Designing an antibody against a HemS/ChuX protein

The target is a haemin-degrading HemS/ChuX domain-containing protein from Enterobacteriaceae. The site is a helical stretch and its neighbouring strands and loops, and the binder is an antibody Fv.

Target sequence: MTDVHQFFGLLRKYQLSRQQAFRLVSDDLACRVDRHALPSLLETVRGEGNEIMIFVGNRGCVQIFTGALEKLAPMRGWLNIFNTTFTLHLREESVDEVWVTRKPTSDGHVTSVELFAKDGTQIAQLYGQRSGAPSRRNGASSRPPDP

Starting binder: VH: EVQLVESGGGLIQPGGSLRLSCAASGLIHPFAGMSWVRQAPGKGLEWVSVIFGKTTIYYADSVKGRFTISRDNSKNTLYLQMNSLRAEDTAVYYCARSRNGIMSWGQGTLVTVSS VL: DIQMTQSPSSLSASVGDRVTITCQASQDISNRLNWYQQKPGKAPKLLIYDASSLHTGVPSRFSGSGSGTDFTFTISSLQPEDIATYYCQQHYSNPYTFGQGTRLEIK

Every structure and binding effect here is inferred by computation, not observed. Binder residues are marked HC (heavy chain) or LC (light chain) and numbered sequentially along each chain; unmarked residues are the target's. Each candidate is built on, and compared with, the working design, meaning the best so far.

1. Is the HC G53L + LC Y92F candidate a stronger binder than the starting design? Prediction: no, weaker. HC Gly53 in CDR-H2 grazes Ser40, and the backbone of LC Tyr92 in CDR-L3 hydrogen-bonds to Arg35. Leucine may crowd the helix, but the candidate has no reliable pose to check this against.

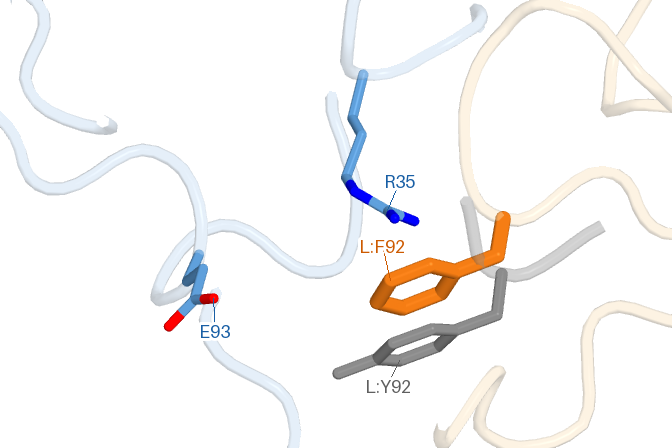
LC Y92F near Arg35 and Glu93, with the old side chain gray, the new one orange and target residues blue. In every panel, a dashed line is a polar contact in that particular model; the text goes by what most predictions agree on, which may be fewer bonds.

2. Does HC G33D + F52L + R99S reduce affinity? Prediction: yes, sharply. HC Gly33 has no steady contact, HC Phe52 rests on Asp34, His36 and Ala37, and HC Arg99 pairs with Asp27. The candidate's placement is uncertain, but adding negative charge and removing positive charge plausibly suits this acidic patch poorly.

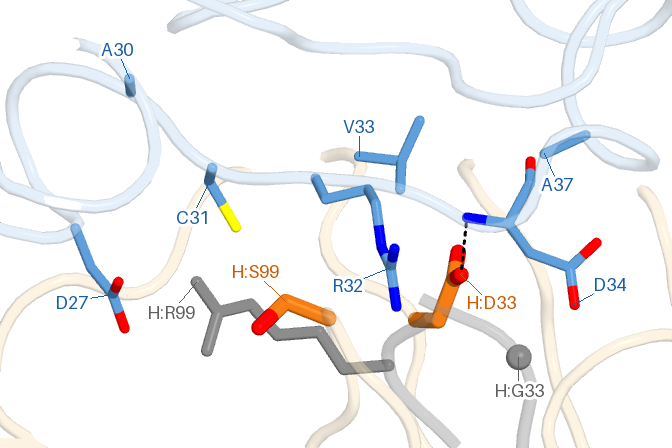
HC R99S and G33D near Asp27, Arg32 and Asp34.

3. Would HC F52I + LC S30N leave binding unaffected? Prediction: yes, essentially. In a shifted pose, HC Ile52 keeps Asp34 and Ala37 but loses His36 and a backbone hydrogen bond to Ser40. LC Asn30 lies against Lys118, which serine only brushes, perhaps compensating.

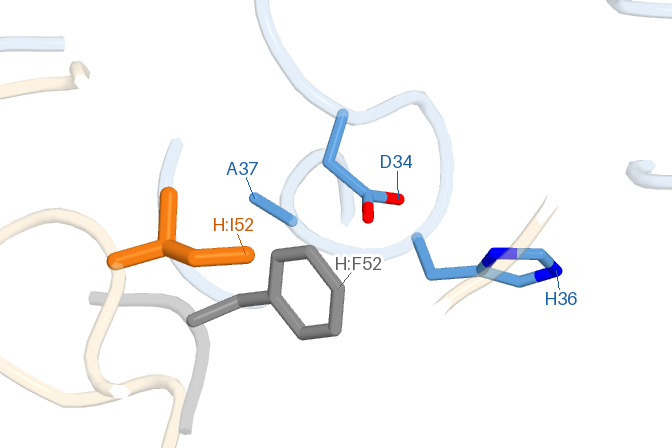
HC F52I beside Asp34, His36 and Ala37.

4. After HC F52Y + LC R32Y, does the binder attach better? Prediction: yes, it does. The pose shifts, and HC Tyr52 keeps phenylalanine's contacts while adding a hydrogen bond to Asp34. In CDR-L1, LC Arg32 pairs with Asp96 but sits near the target's own Arg32. Its replacement hydrogen-bonds to Asp96 and packs against it, Arg35 and Lys118, probably easing repulsion. Both mutations enter the working design.

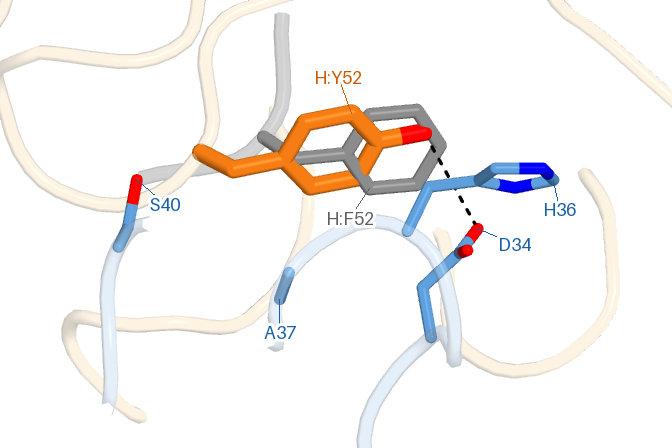
HC F52Y beside Asp34, His36, Ala37 and Ser40.

5. Could HC Y52T + LC Y96F cost the binder some grip? Prediction: yes, a great deal. Both tyrosines pack against His36 and hydrogen-bond to Asp34, and LC Tyr96 also bonds to His36. No dependable pose emerges; losing one ring and the other's hydroxyl may leave this patch unsupported.

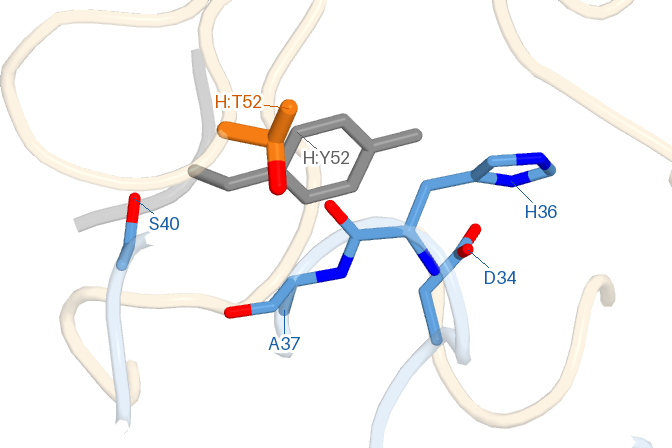
HC Y52T laid onto the earlier pose, near Asp34, His36, Ala37 and Ser40.

6. Is HC T56F + N100L + LC Y92Q a stronger binder than the working design? Prediction: no, weaker. HC Phe56 trades hydrogen bonds to Ser40 for packing on Pro39, Ser40 and Glu43. HC Leu100 meets Arg32 as asparagine does. LC Gln92 adds a bond to Arg35 but drops the backbone bond to His36, and HC Tyr52 loses its bond to Ser40. The cause cannot be pinned on one mutation.

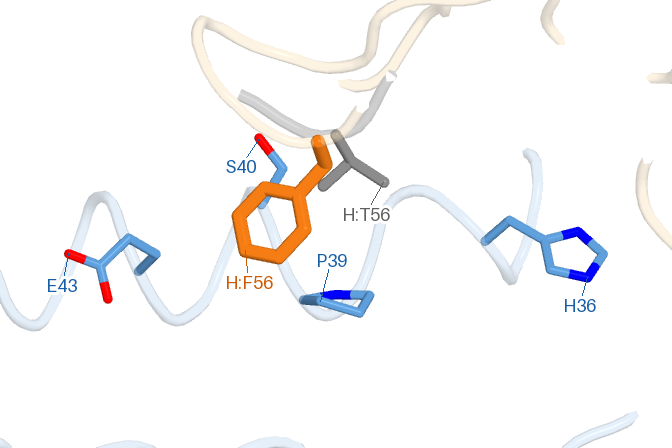
HC T56F beside Pro39, Ser40 and Glu43.

7. Does HC H29M + N100W reduce affinity? Prediction: no, it stays about level. HC Met29 in CDR-H1 keeps Val100 but loses Cys31. HC Trp100 in CDR-H3 still packs only on Arg32, so its extra bulk finds no new partner.

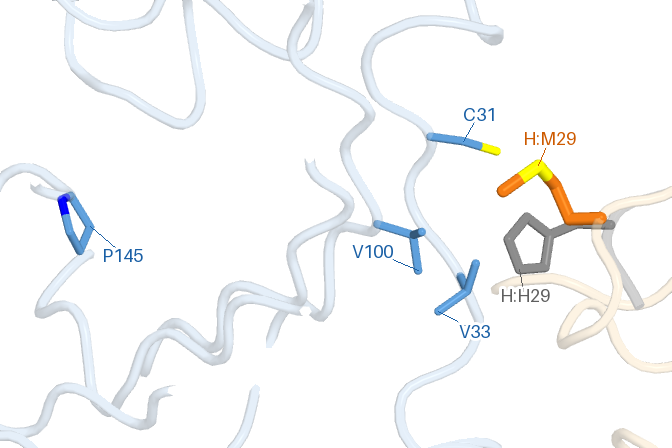
HC H29M near Cys31, Val33 and Val100.

8. Would HC Y52L + LC Y96K leave binding unaffected? Prediction: yes, essentially. HC Leu52 retains tyrosine's packing without its hydrogen bonds. LC Lys96 gives up His36 but forms a salt bridge with Asp34. As the pose shifts, HC Asn100 gains bonds to Arg32 and LC Tyr32 leaves Arg35, so gains and losses seem to balance.

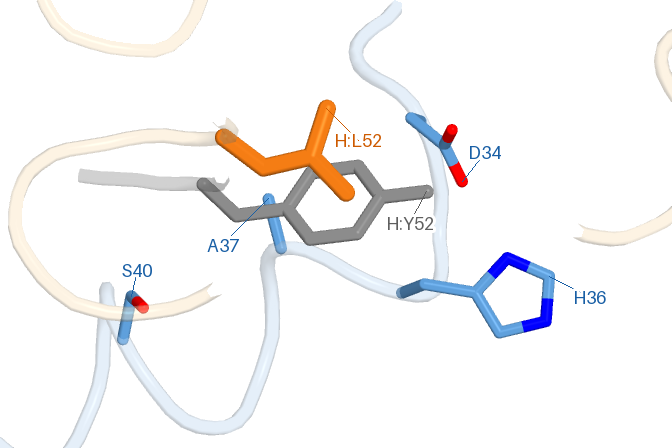
HC Y52L beside Asp34, His36 and Ala37.

9. After HC T55K + LC Y92Q + N94R, does the binder attach better? Prediction: no, less well. HC Lys55 finds no steady partner where threonine skims Ser40 and Glu43. LC Gln92 keeps both backbone bonds, and LC Arg94 turns a glancing contact with His36 into packing and a hydrogen bond. HC Tyr52 again loses its bond to Ser40, but the contacts do not clearly explain the drop.

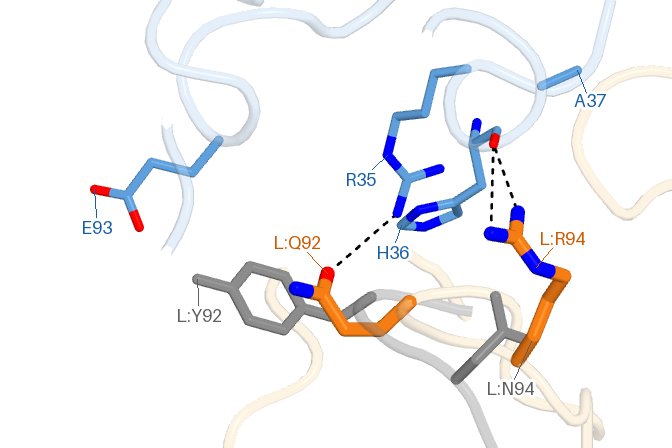
LC Y92Q and N94R near Arg35, His36 and Glu93.

10. Could LC D50Y + Y92T cost the binder some grip? Prediction: yes, it loosens. In CDR-L2, the salt bridge from LC Asp50 to Arg32 becomes a hydrogen bond from tyrosine. LC Thr92 holds Arg35 but releases His36. Either loss could matter.

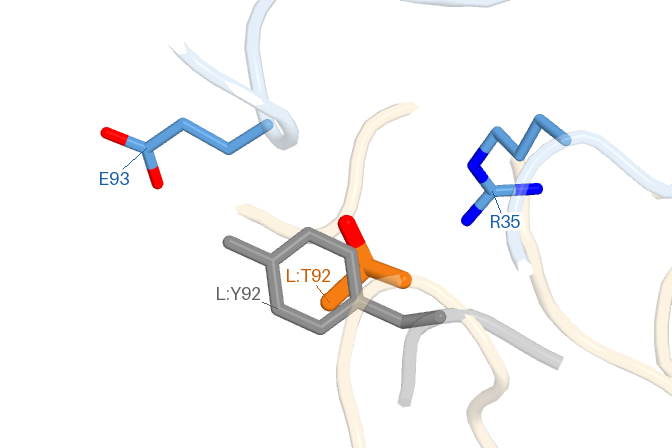
LC Y92T near Arg35 and Glu93.

11. Is HC T55K + T56F a stronger binder than the working design? Prediction: yes, stronger. HC Lys55 again lacks a steady contact, while HC Phe56 replaces threonine's bonds to Ser40 with a ring across Pro39, Ser40 and Glu43. Covering this helix face is the likelier benefit. Both mutations are kept; their earlier setbacks each included LC Y92Q, which casts suspicion on that change.

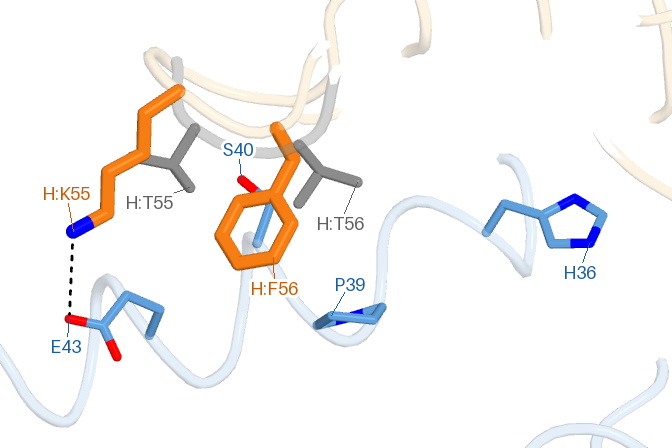
HC T56F and T55K near Pro39, Ser40 and Glu43.

12. Does HC S98V + N100L + LC N94R reduce affinity? Prediction: no, it raises it. HC Val98, like serine, only skims Asp34. HC Leu100 keeps Arg32 and adds packing and a backbone bond to Asp34. LC Arg94, replacing an asparagine that brushes His36, packs there and pairs with Glu92. HC Phe56 also reaches Pro74 and LC His91 bonds to Arg35. These gains apparently outweigh HC His29 losing its contacts and HC Lys55 nearing the like-charged Arg46. All three mutations carry forward.

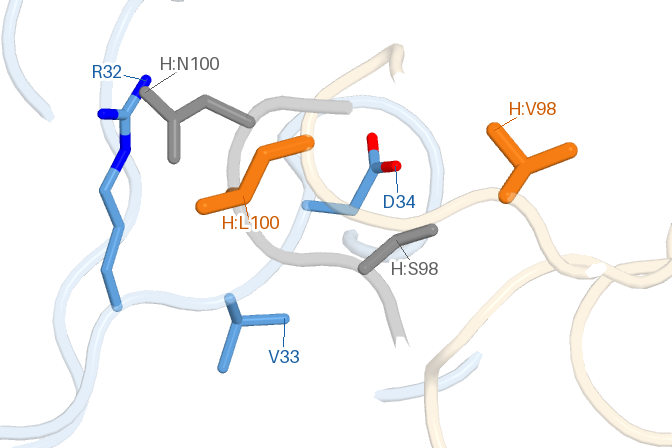
HC N100L and S98V near Arg32, Val33 and Asp34.

13. Would LC Y92R + R94Y leave binding unaffected? Prediction: yes, essentially. LC Arg92 preserves the backbone bonds and swaps tyrosine's packing and hydrogen bond with Glu93 for a salt bridge. LC Tyr94 stays on His36 but forfeits the bridge to Glu92. One charge pair seems to stand in for the other.

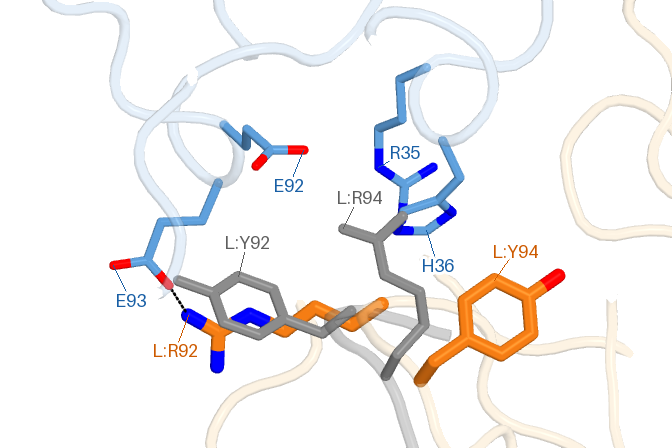
LC Y92R and R94Y near Arg35, His36, Glu92 and Glu93.

14. After HC G53L + LC Y96R, does the binder attach better? Prediction: no, far less well. The mutations add bulk beside Ser40 and remove the tyrosine that packs on and hydrogen-bonds to His36. Crowding is possible, but the complex is too uncertain to show it.

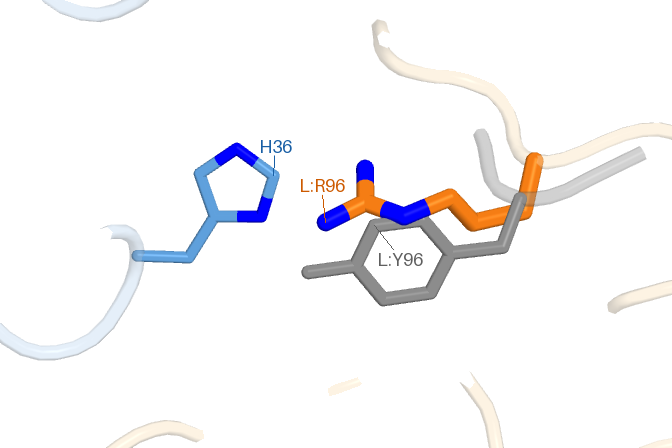
LC Y96R laid onto the earlier pose, beside His36.

15. Could HC F56Q + R99I cost the binder some grip? Prediction: yes, a great deal. HC Gln56 hydrogen-bonds to His36 and Ser40, but of the ring's packing on Pro39, Ser40, Glu43 and Pro74, only Pro39 remains. HC Lys55 also loses the salt bridge it now makes with Glu43. HC Arg99 and its replacement both contact the target only lightly, so the lost ring is the likelier cause, though lost charge may contribute.

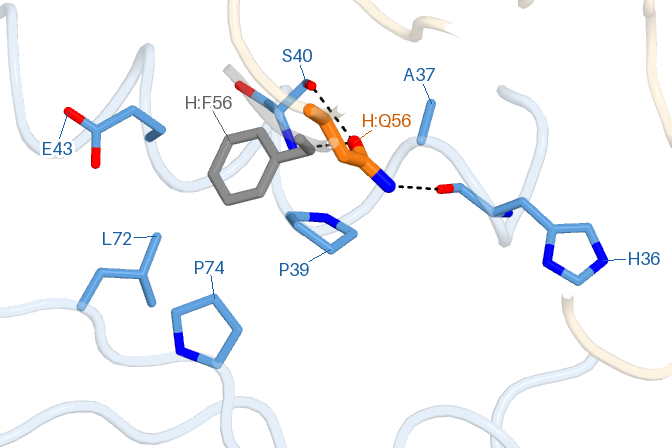
HC F56Q near His36, Pro39, Ser40, Glu43 and Pro74.

16. Is HC G53L + K55N + LC Y96T a stronger binder than the working design? Prediction: no, weaker. HC Leu53 presses on Ser40, a contact HC Phe31 loses. HC Asn55 bonds to Ser40 in place of the bridge to Glu43, and LC Thr96 no longer holds His36. The new Ser40 contacts apparently cannot repay these losses.

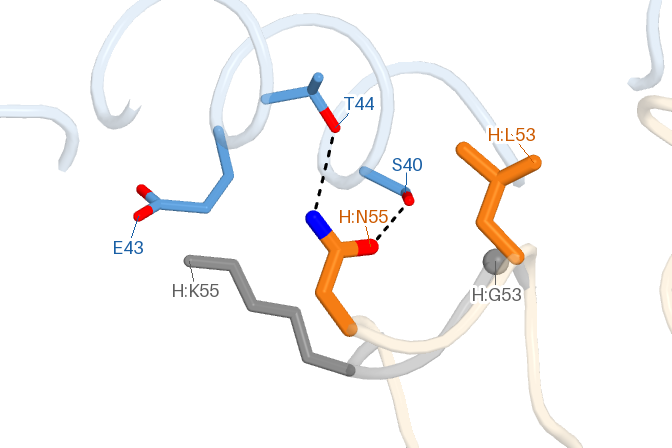
HC K55N and G53L near Ser40, Glu43 and Thr44, with the old binder laid onto the new pose.

The best design is candidate 12, predicted to bind far better than the start, with a confidently modelled interface. It carries HC F52Y + T55K + T56F + S98V + N100L and LC R32Y + N94R.

Final binder: VH: EVQLVESGGGLIQPGGSLRLSCAASGLIHPFAGMSWVRQAPGKGLEWVSVIYGKKFIYYADSVKGRFTISRDNSKNTLYLQMNSLRAEDTAVYYCARVRLGIMSWGQGTLVTVSS VL: DIQMTQSPSSLSASVGDRVTITCQASQDISNYLNWYQQKPGKAPKLLIYDASSLHTGVPSRFSGSGSGTDFTFTISSLQPEDIATYYCQQHYSRPYTFGQGTRLEIK

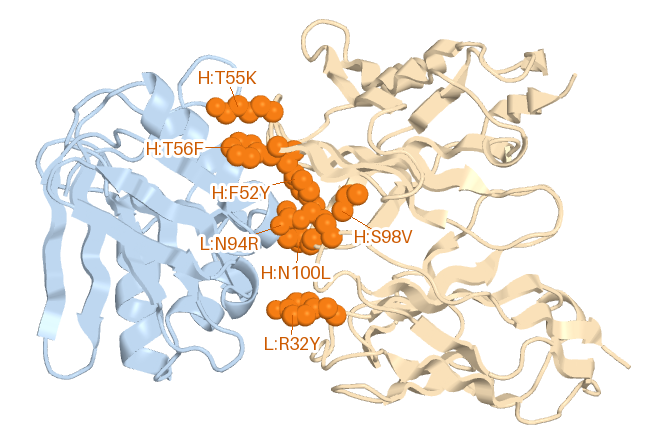
The final complex, with the target pale blue, the binder pale orange and side chains that differ from the start as orange spheres.

What does this target want? The predictions favor aromatic cover along its helix: HC Phe56 over Pro39, Ser40, Glu43 and Pro74, HC Phe31 on Ser40 and Leu41, and HC Tyr52 and LC Tyr96 around His36. Leucine at HC 52 with lysine at LC 96 is a comparable pairing. They also favor neutral LC Tyr32 by Arg35 and Asp96, HC Leu100 against Arg32 and Asp34, and backbone bonds from LC 91 and 92 to Arg35. Positive side chains suit the glutamates, with HC Lys55 at Glu43 and an arginine at LC 94 or 92 reaching Glu92 or Glu93.

The predictions disfavor candidates with leucine at HC 53, threonine at HC 52, glutamine replacing HC Phe56, glutamine or threonine at LC 92, or phenylalanine, arginine or threonine at LC 96. The same holds for those that add an acid at HC 33 or remove HC Arg99 or LC Asp50. Every mutation was tried alongside others, so these preferences remain inferences from combinations.